# Tuning an antibody Fv against a lipocalin-like protein

The target is a lipocalin-like domain-containing protein from Bacteroidota.

Target sequence: MKKALSLLILILTISACTSDKKQNAIEGTWRLISAETTEKDSTFSTFNAKTKMIKIINDSHFAFFNHDLNNGKDSTAAVFFGGGGKYTLKDSMYTENLEYFSNRQWENNKFEFVVKVKNDTLIQKGIEKVEKLGIDRIIVEKYVREK

Starting Fv, numbered sequentially along each chain: VH: QVQLTESGPGLVAPSQSLSITCTVSGFSLADFSVHWVRQPPGKGLEWLVVILMFNVVFYNSALKSRLSISKDNSKSQVFLKMNSLQTDDTAMYYCAREHKTFYWGQGTTLTVSS VL: DIELTQSPATLSVTPGDSVSLSCRASQSIKSDLHWYQQKSHESPRLLIKYASTLASGIPSRFSGSGSGTDFTLSINSVETEDFGMYFCQQDKSVRTTFGGGTKLEIK

Modelled complex:
Amino acid sequence: MKKALSLLILILTISACTSDKKQNAIEGTWRLISAETTEKDSTFSTFNAKTKMIKIINDSHFAFFNHDLNNGKDSTAAVFFGGGGKYTLKDSMYTENLEYFSNRQWENNKFEFVVKVKNDTLIQKGIEKVEKLGIDRIIVEKYVREK
Amino acid sequence: QVQLTESGPGLVAPSQSLSITCTVSGFSLADFSVHWVRQPPGKGLEWLVVILMFNVVFYNSALKSRLSISKDNSKSQVFLKMNSLQTDDTAMYYCAREHKTFYWGQGTTLTVSS
Amino acid sequence: DIELTQSPATLSVTPGDSVSLSCRASQSIKSDLHWYQQKSHESPRLLIKYASTLASGIPSRFSGSGSGTDFTLSINSVETEDFGMYFCQQDKSVRTTFGGGTKLEIK
Repeated sequence: MKKALSLLILILTISACTSDKKQNAIEGTWRLISAETTEKDSTFSTFNAKTKMIKIINDSHFAFFNHDLNNGKDSTAAVFFGGGGKYTLKDSMYTENLEYFSNRQWENNKFEFVVKVKNDTLIQKGIEKVEKLGIDRIIVEKYVREK
Repeated sequence: QVQLTESGPGLVAPSQSLSITCTVSGFSLADFSVHWVRQPPGKGLEWLVVILMFNVVFYNSALKSRLSISKDNSKSQVFLKMNSLQTDDTAMYYCAREHKTFYWGQGTTLTVSS
Repeated sequence: DIELTQSPATLSVTPGDSVSLSCRASQSIKSDLHWYQQKSHESPRLLIKYASTLASGIPSRFSGSGSGTDFTLSINSVETEDFGMYFCQQDKSVRTTFGGGTKLEIK
């Protein structure tokens, strides 16, 4: 009787302590290598080789940072922005809430993207819509895993 | 409050270059597209160019060899340059912010005359 | 490029008349068509957006209709302040274009 009850308590304790930590294929640090935007009747590259953008995705949040590679010294080409928030992933549907952004007018917009990871490449495709700025466009971004 | 103000030389001789500046306030050039449109005296509106928030540019195809556009987000300024001016380039020059529809500046007059 | 053709070029009317101005696109632009009024030495003023939506502060005697390639601006009971130029604009393309204009003048 007492030995069986002690074993049952131990089993319940082990079960309470053994939660699996699931790691999505999209988790990691990613560097942007291409970007295409479709707006109205036109598709064009929005990738800027004079900048570096990284995206960091953990089990609950994303963050991104982008800056020019000339330390902001050329005022016509200088850029810095960053942002982040919570995301969910359901199959290939990645939904991010842009809670934080250097351009505050974008904050609290949700964006839905189809994501795919193959051979350390992340492809992210979806509609970027921000009503109060009149933004409505399709974006396709490709990232490689940063190491 | 959104405002766009064009400034330029007013009078330019033929064969010279136009350089005009659109100074904006009440919005960020990082978030909106800006267009240039001209209007010759007593005539219609002619679209010249758009610069998108990504510095991607689309020109009027008939004028593209003479036009260039750039912007400086930190100064809230858009710059239009037109080379090889002729008398028929005489017009009112407007900049406009696109947010679903156009919000127009007051315009600046360019006269091309000797 | 998408060409917009406005007709008539000139429309002479008496105050109180009702008029219709035409804008025709060289290809379908769905409802991405806007109407402007322009008086001498002024910037264009938006009247109608997206073919039929009245812009803020514009009198209800102005209305727009149409889709695809054929669009109409209507002014019900023209007032003396309505005389001037009227332009249509398409922004279906990133390469926006304007119609040649219709001059509304007093008869």

All structures and binding effects here are computed, and none has been tested experimentally.

## The heavy-chain CDR-H1 and CDR-H2 surface

The first variant combines heavy-chain D31Q, L52T and F54L, and in silico it looks like a large binding downgrade. In the starting Fv, heavy-chain Asp31 hydrogen-bonds to target Asn103 and Trp106 and rests against Leu133. Heavy-chain Leu52 meets target Phe44, while heavy-chain Phe54 lies against target Thr46 and Arg137.

The variant cannot be placed reliably on the target, so its new contacts are unknown. Losing a charge and shrinking two hydrophobic side chains could each contribute. The starting Fv remains the baseline.

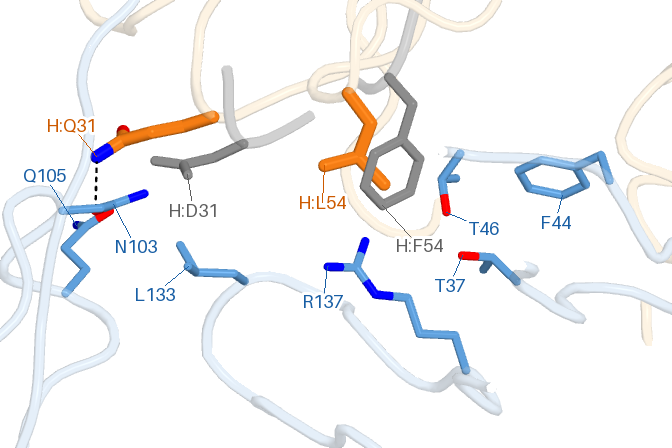
Heavy-chain D31Q and F54L, with old side chains in gray, new ones in orange, and target residues including Thr46, Asn103, Leu133 and Arg137 in blue. Here and below, any dashes link polar atoms that lie close in one sampled model; only those that persist from model to model count as bonds in the text.

Heavy-chain L52K and F58L plus light-chain S93T versus the baseline: a large predicted advantage to the variant. Heavy-chain Lys52 keeps the leucine's contact with target Phe44 and adds a salt bridge to target Glu39. Lysine plausibly suits this spot because its hydrocarbon stem can lie against a ring while its charged tip reaches an acid. Heavy-chain Leu58 still meets target Phe44, and light-chain Thr93 rests against target Asp41 where serine made a hydrogen bond.

Elsewhere, heavy-chain Ala30, Met53 and Phe54 gain contacts with target Asn103, Trp106 and Phe101, respectively, while heavy-chain His99 and light-chain Val94 give up some interactions. The salt bridge is an attractive explanation, but the mutations arrive together, and all three carry forward.

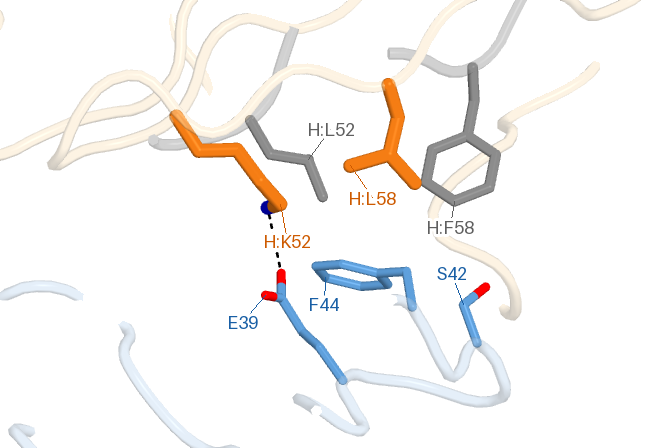
Heavy-chain L52K and F58L beside target Glu39, Ser42 and Phe44.

With heavy-chain D31M, F32W and L58A, predicted affinity falls sharply. In the baseline, heavy-chain Asp31 now hydrogen-bonds to target Asn103 and Gln105, and both it and heavy-chain Phe32 touch target Leu133. Heavy-chain Leu58 sits against target Phe44.

No dependable binding geometry emerges for the variant. Methionine is a poor substitute for aspartate's hydrogen bonding, tryptophan needs more room and alanine has little reach, so any of them could be responsible. The baseline stays.

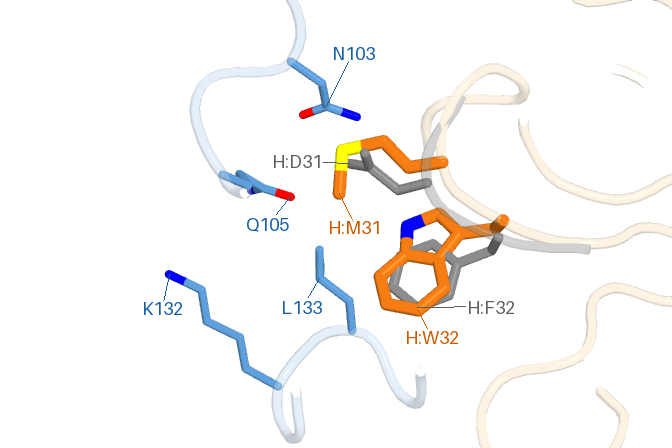
Heavy-chain D31M and F32W near target Asn103, Gln105, Lys132 and Leu133.

Checked in silico, heavy-chain D31T, F32W and F54S look like a major downgrade. Heavy-chain Thr31 keeps the hydrogen bond to target Asn103 but loses Gln105 and Leu133, while heavy-chain Trp32 contacts target Leu133 as phenylalanine did. Heavy-chain Ser54 finds no stable partner, whereas the old ring lay against target Phe81 and Phe101.

Backbone hydrogen bonds from heavy-chain Ala30 and light-chain Lys92 also disappear. Leaving an aromatic patch uncovered is a likely cost, though it is not isolated here. None of these mutations is kept.

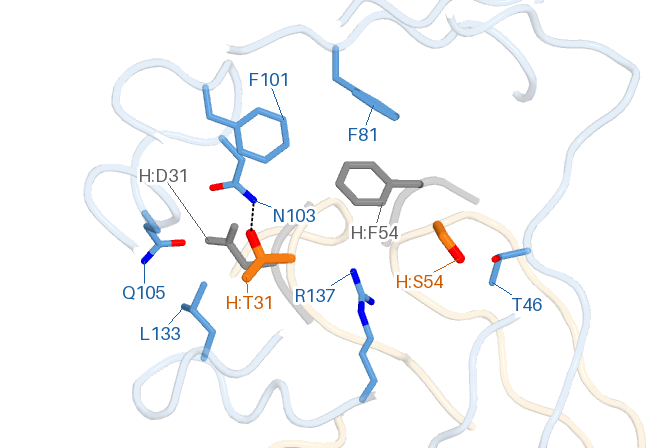
Heavy-chain D31T and F54S with target residues including Phe81, Phe101, Asn103 and Gln105.

Heavy-chain A30E versus the baseline: about a tie in predicted binding. Both alanine and glutamate hydrogen-bond to target Asn103 through their backbone, which probably explains why the side-chain swap matters so little. Alanine stays.

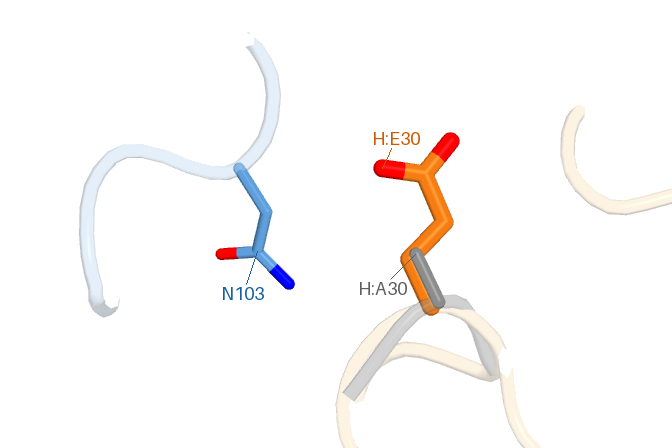
Heavy-chain A30E beside target Asn103.

## Where the heavy-chain loops meet CDR-L3

Modeled affinity drops steeply with heavy-chain F32Y and K52D plus light-chain D91G. In the baseline, heavy-chain Phe32 touches target Leu133, heavy-chain Lys52 engages target Glu39 and Phe44, and light-chain Asp91 forms a salt bridge with target Lys40.

The variant's placement is too uncertain to read contacts from. An aspartate facing target Glu39 could turn attraction into repulsion, making K52D a reasonable suspect, but the other mutations may contribute. The baseline is unchanged.

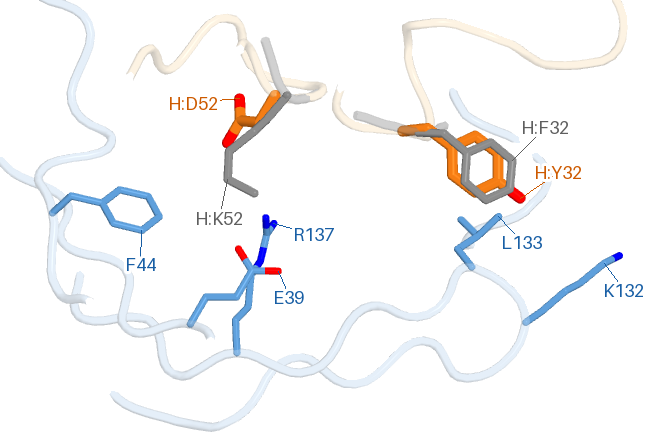
Heavy-chain F32Y and K52D with target residues including Glu39, Phe44 and Leu133.

Light-chain D91L, checked in silico, looks like a wash. The salt bridge to target Lys40 gives way to a hydrogen bond from the leucine's backbone, and heavy-chain Glu98 no longer sits close to the like-charged target Glu39. Either these effects offset each other or that salt bridge contributes little. The mutation is not adopted.

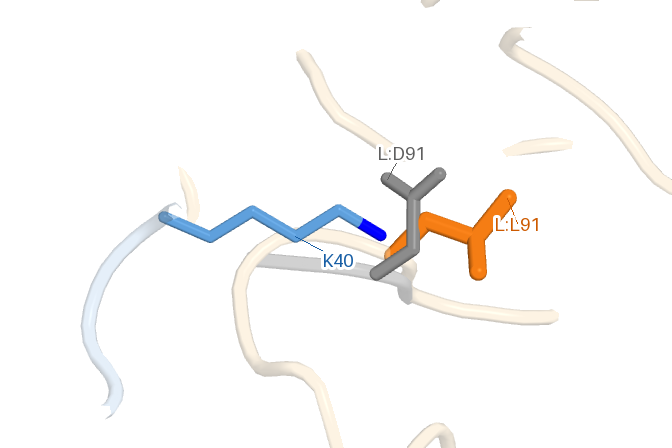
Light-chain D91L next to target Lys40.

Heavy-chain N55T, V56L and H99W versus the baseline: a large computed advantage to the baseline, which stays. Heavy-chain Asn55 only grazes target Thr76 through Val79, and threonine grazes Val79 alone. Heavy-chain Leu56 retains valine's contacts with target Phe44 and Thr46. Heavy-chain Trp99 replaces a loosely engaged histidine, hydrogen-bonding to the backbone of target Lys132 and leaning on Leu133.

The backbone bond between heavy-chain Ala30 and target Asn103 is lost, but the contacts do not readily explain so large a drop.

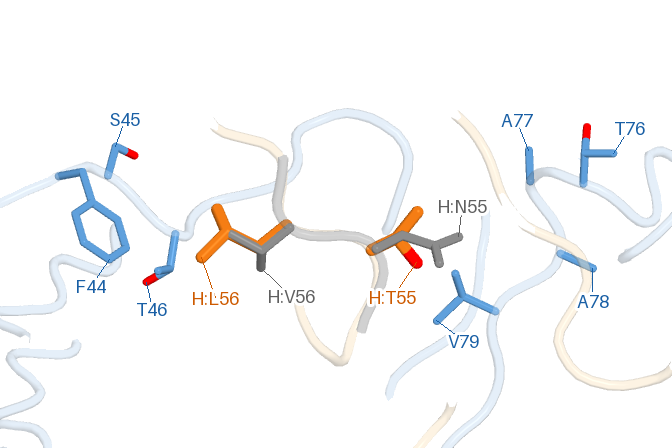
Heavy-chain V56L and N55T near target Phe44 through Thr46 and Thr76 through Val79.

The light-chain R95Y variant's predicted affinity increases. Arginine and tyrosine both merely brush target Ser42, but neighboring light-chain Val94 gains a contact with target Phe44. The benefit may therefore be indirect, with the neutral ring helping to position the loop. This single mutation joins the baseline.

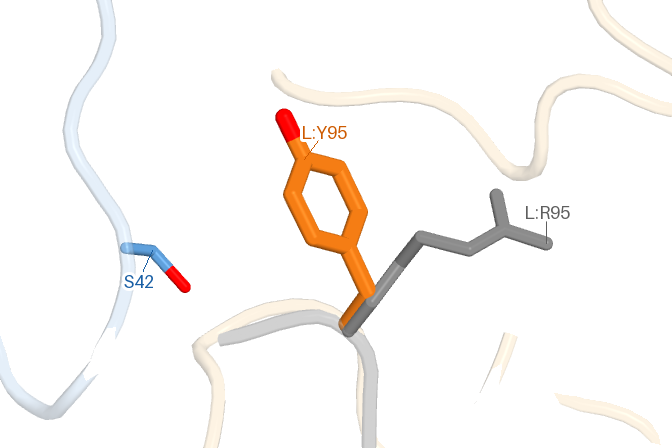
Light-chain R95Y beside target Ser42.

## CDR-H3 and the surrounding loops

In silico, heavy-chain M53Q and H99Y with light-chain D91W look like a binding upgrade. Heavy-chain His99 hydrogen-bonds to the backbone of target Lys132 in the baseline. Tyrosine instead reaches the backbone of target Glu131 and lies along Lys132, Leu133 and Gly134. Light-chain Trp91 rests against target Lys40 in place of the salt bridge.

Heavy-chain Gln53 keeps methionine's contact with target Ile135 but loses Trp106. Heavy-chain Lys52 and Val56 also let go of target Phe44, and heavy-chain Asp31 loses its bond to target Gln105. The broader aromatic contacts may outweigh these losses, though no single mutation can be credited. All three carry forward.

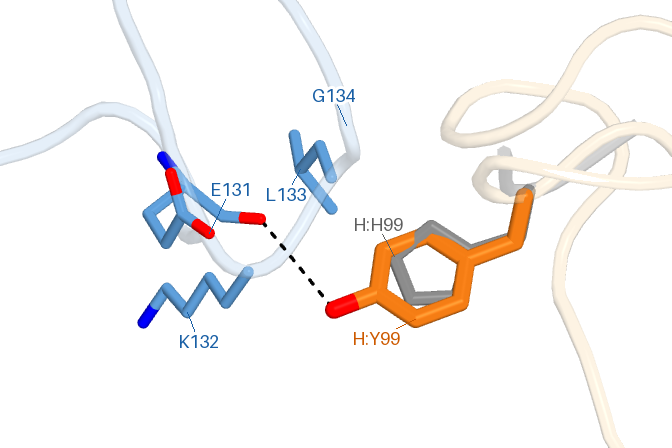
Heavy-chain H99Y alongside target Glu131, Lys132, Leu133 and Gly134.

Heavy-chain Q53F and N55V plus light-chain K92R versus the baseline: the predicted advantage goes to the baseline. Heavy-chain Phe53 touches target Trp106 as well as Ile135, and heavy-chain Val55 loses asparagine's glancing contacts. Light-chain Arg92 reproduces lysine's salt bridge, backbone hydrogen bond and packing with target Asp41.

Meanwhile, the unmutated heavy-chain Phe54 leaves target Phe81, Phe101 and Trp106 for Thr46 and Arg137. The new ring next door may be displacing it from the aromatic patch. The variant is set aside.

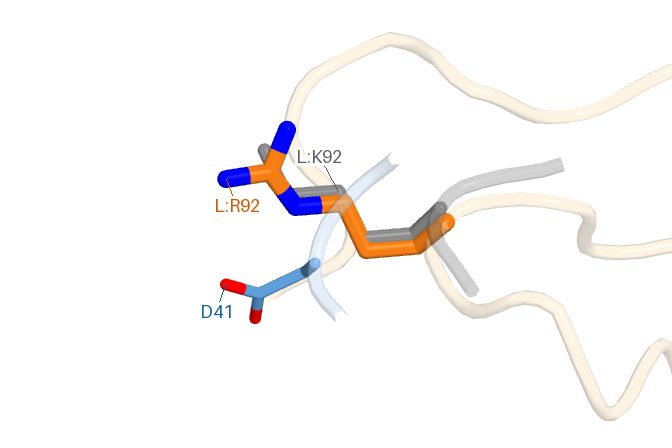
Light-chain K92R beside target Asp41.

The heavy-chain Y99F variant's computed affinity is roughly maintained. The ring still covers target Lys132 through Gly134, but the hydrogen bond to target Glu131 goes with the hydroxyl. Heavy-chain Lys100 also loses its salt bridge to that glutamate, while heavy-chain Lys52 regains target Phe44. This suggests that the ring matters more than the hydroxyl, although compensation is possible. Tyrosine stays.

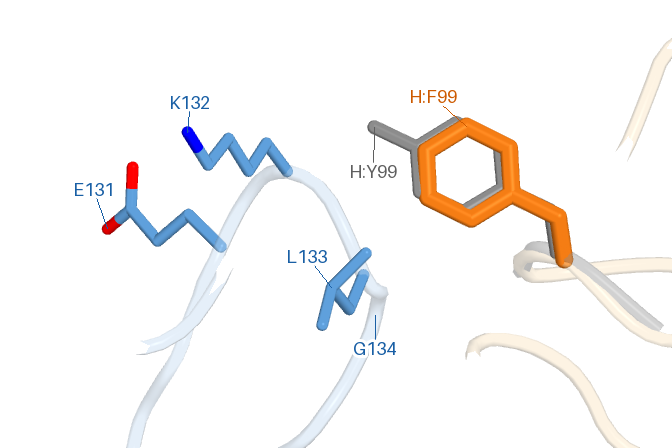
Heavy-chain Y99F with target Glu131 through Gly134.

Checked computationally, heavy-chain D31G and F54V with light-chain T93Q look like a severe downgrade. Heavy-chain Gly31 makes only faint contacts where aspartate bonded to target Asn103 and leaned on Leu133. Heavy-chain Val54 has no lasting hold on target Phe81, Phe101 or Trp106, suggesting that hydrophobicity without reach is insufficient.

Light-chain Gln93, like threonine, just skims target Lys40 through Ser42. New interactions from light-chain Asp32 and Trp91 to target Lys40 do not rescue the variant, and the baseline holds.

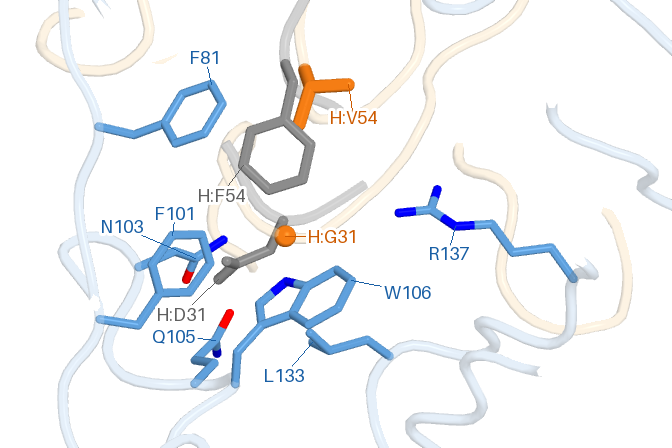
Heavy-chain F54V and D31G with target residues including Phe81, Phe101, Asn103, Trp106 and Leu133.

Heavy-chain E98F plus light-chain V94P and T96S versus the baseline: predicted binding strongly favors the baseline. Heavy-chain Phe98 removes a like-charge pairing with target Glu39, but it sacrifices the salt bridge to target Lys40 and only grazes Gly134. Light-chain Pro94 still touches target Ser42 and Phe44, yet loses valine's Glu39 contact and backbone hydrogen bond to Ser42.

Proline lacks an amide hydrogen and may reshape the loop, which would fit light-chain Lys92 losing its backbone bond and packing with target Asp41. Neither residue at light-chain position 96 steadily contacts the target. The individual costs are unresolved, and none of these mutations is kept.

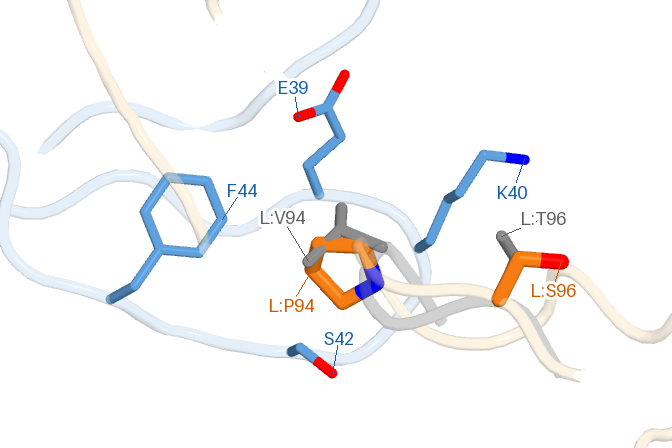
Light-chain V94P and T96S with target Glu39, Lys40, Ser42 and Phe44.

## The whole interface

The best design carries heavy-chain L52K, M53Q, F58L and H99Y with light-chain D91W, S93T and R95Y. Its interface is modeled with confidence, and it is predicted to bind far better than the starting Fv.

Final sequence: VH: QVQLTESGPGLVAPSQSLSITCTVSGFSLADFSVHWVRQPPGKGLEWLVVIKQFNVVLYNSALKSRLSISKDNSKSQVFLKMNSLQTDDTAMYYCAREYKTFYWGQGTTLTVSS VL: DIELTQSPATLSVTPGDSVSLSCRASQSIKSDLHWYQQKSHESPRLLIKYASTLASGIPSRFSGSGSGTDFTLSINSVETEDFGMYFCQQWKTVYTTFGGGTKLEIK

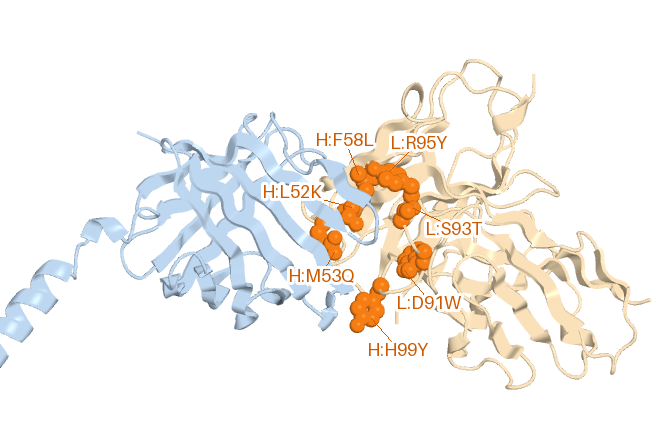
The final complex, with the target in pale blue, the binder in pale orange and side chains that differ from the start as orange spheres.

The predictions favor complementary charges at target Glu39, Lys40 and Asp41, supplied by heavy-chain Lys52, heavy-chain Glu98 and light-chain Lys92, respectively. They also favor rings on broad surfaces: heavy-chain Phe54 on target Phe81, Phe101 and Trp106, and tyrosine or phenylalanine at heavy-chain position 99 along target Lys132 through Gly134. Heavy-chain Asp31 provides a polar partner for target Asn103, while hydrophobic heavy-chain Leu58 and light-chain Val94 cover target Phe44. Light-chain Tyr95 is the only gain shown in isolation, and heavy-chain position 30 and light-chain position 91 appear tolerant.

The predictions argue against replacing heavy-chain Asp31 or Glu98, shrinking or crowding heavy-chain Phe54, putting an acid at heavy-chain position 52, and placing proline at light-chain position 94. Each of these warnings is inferred from variants carrying several mutations.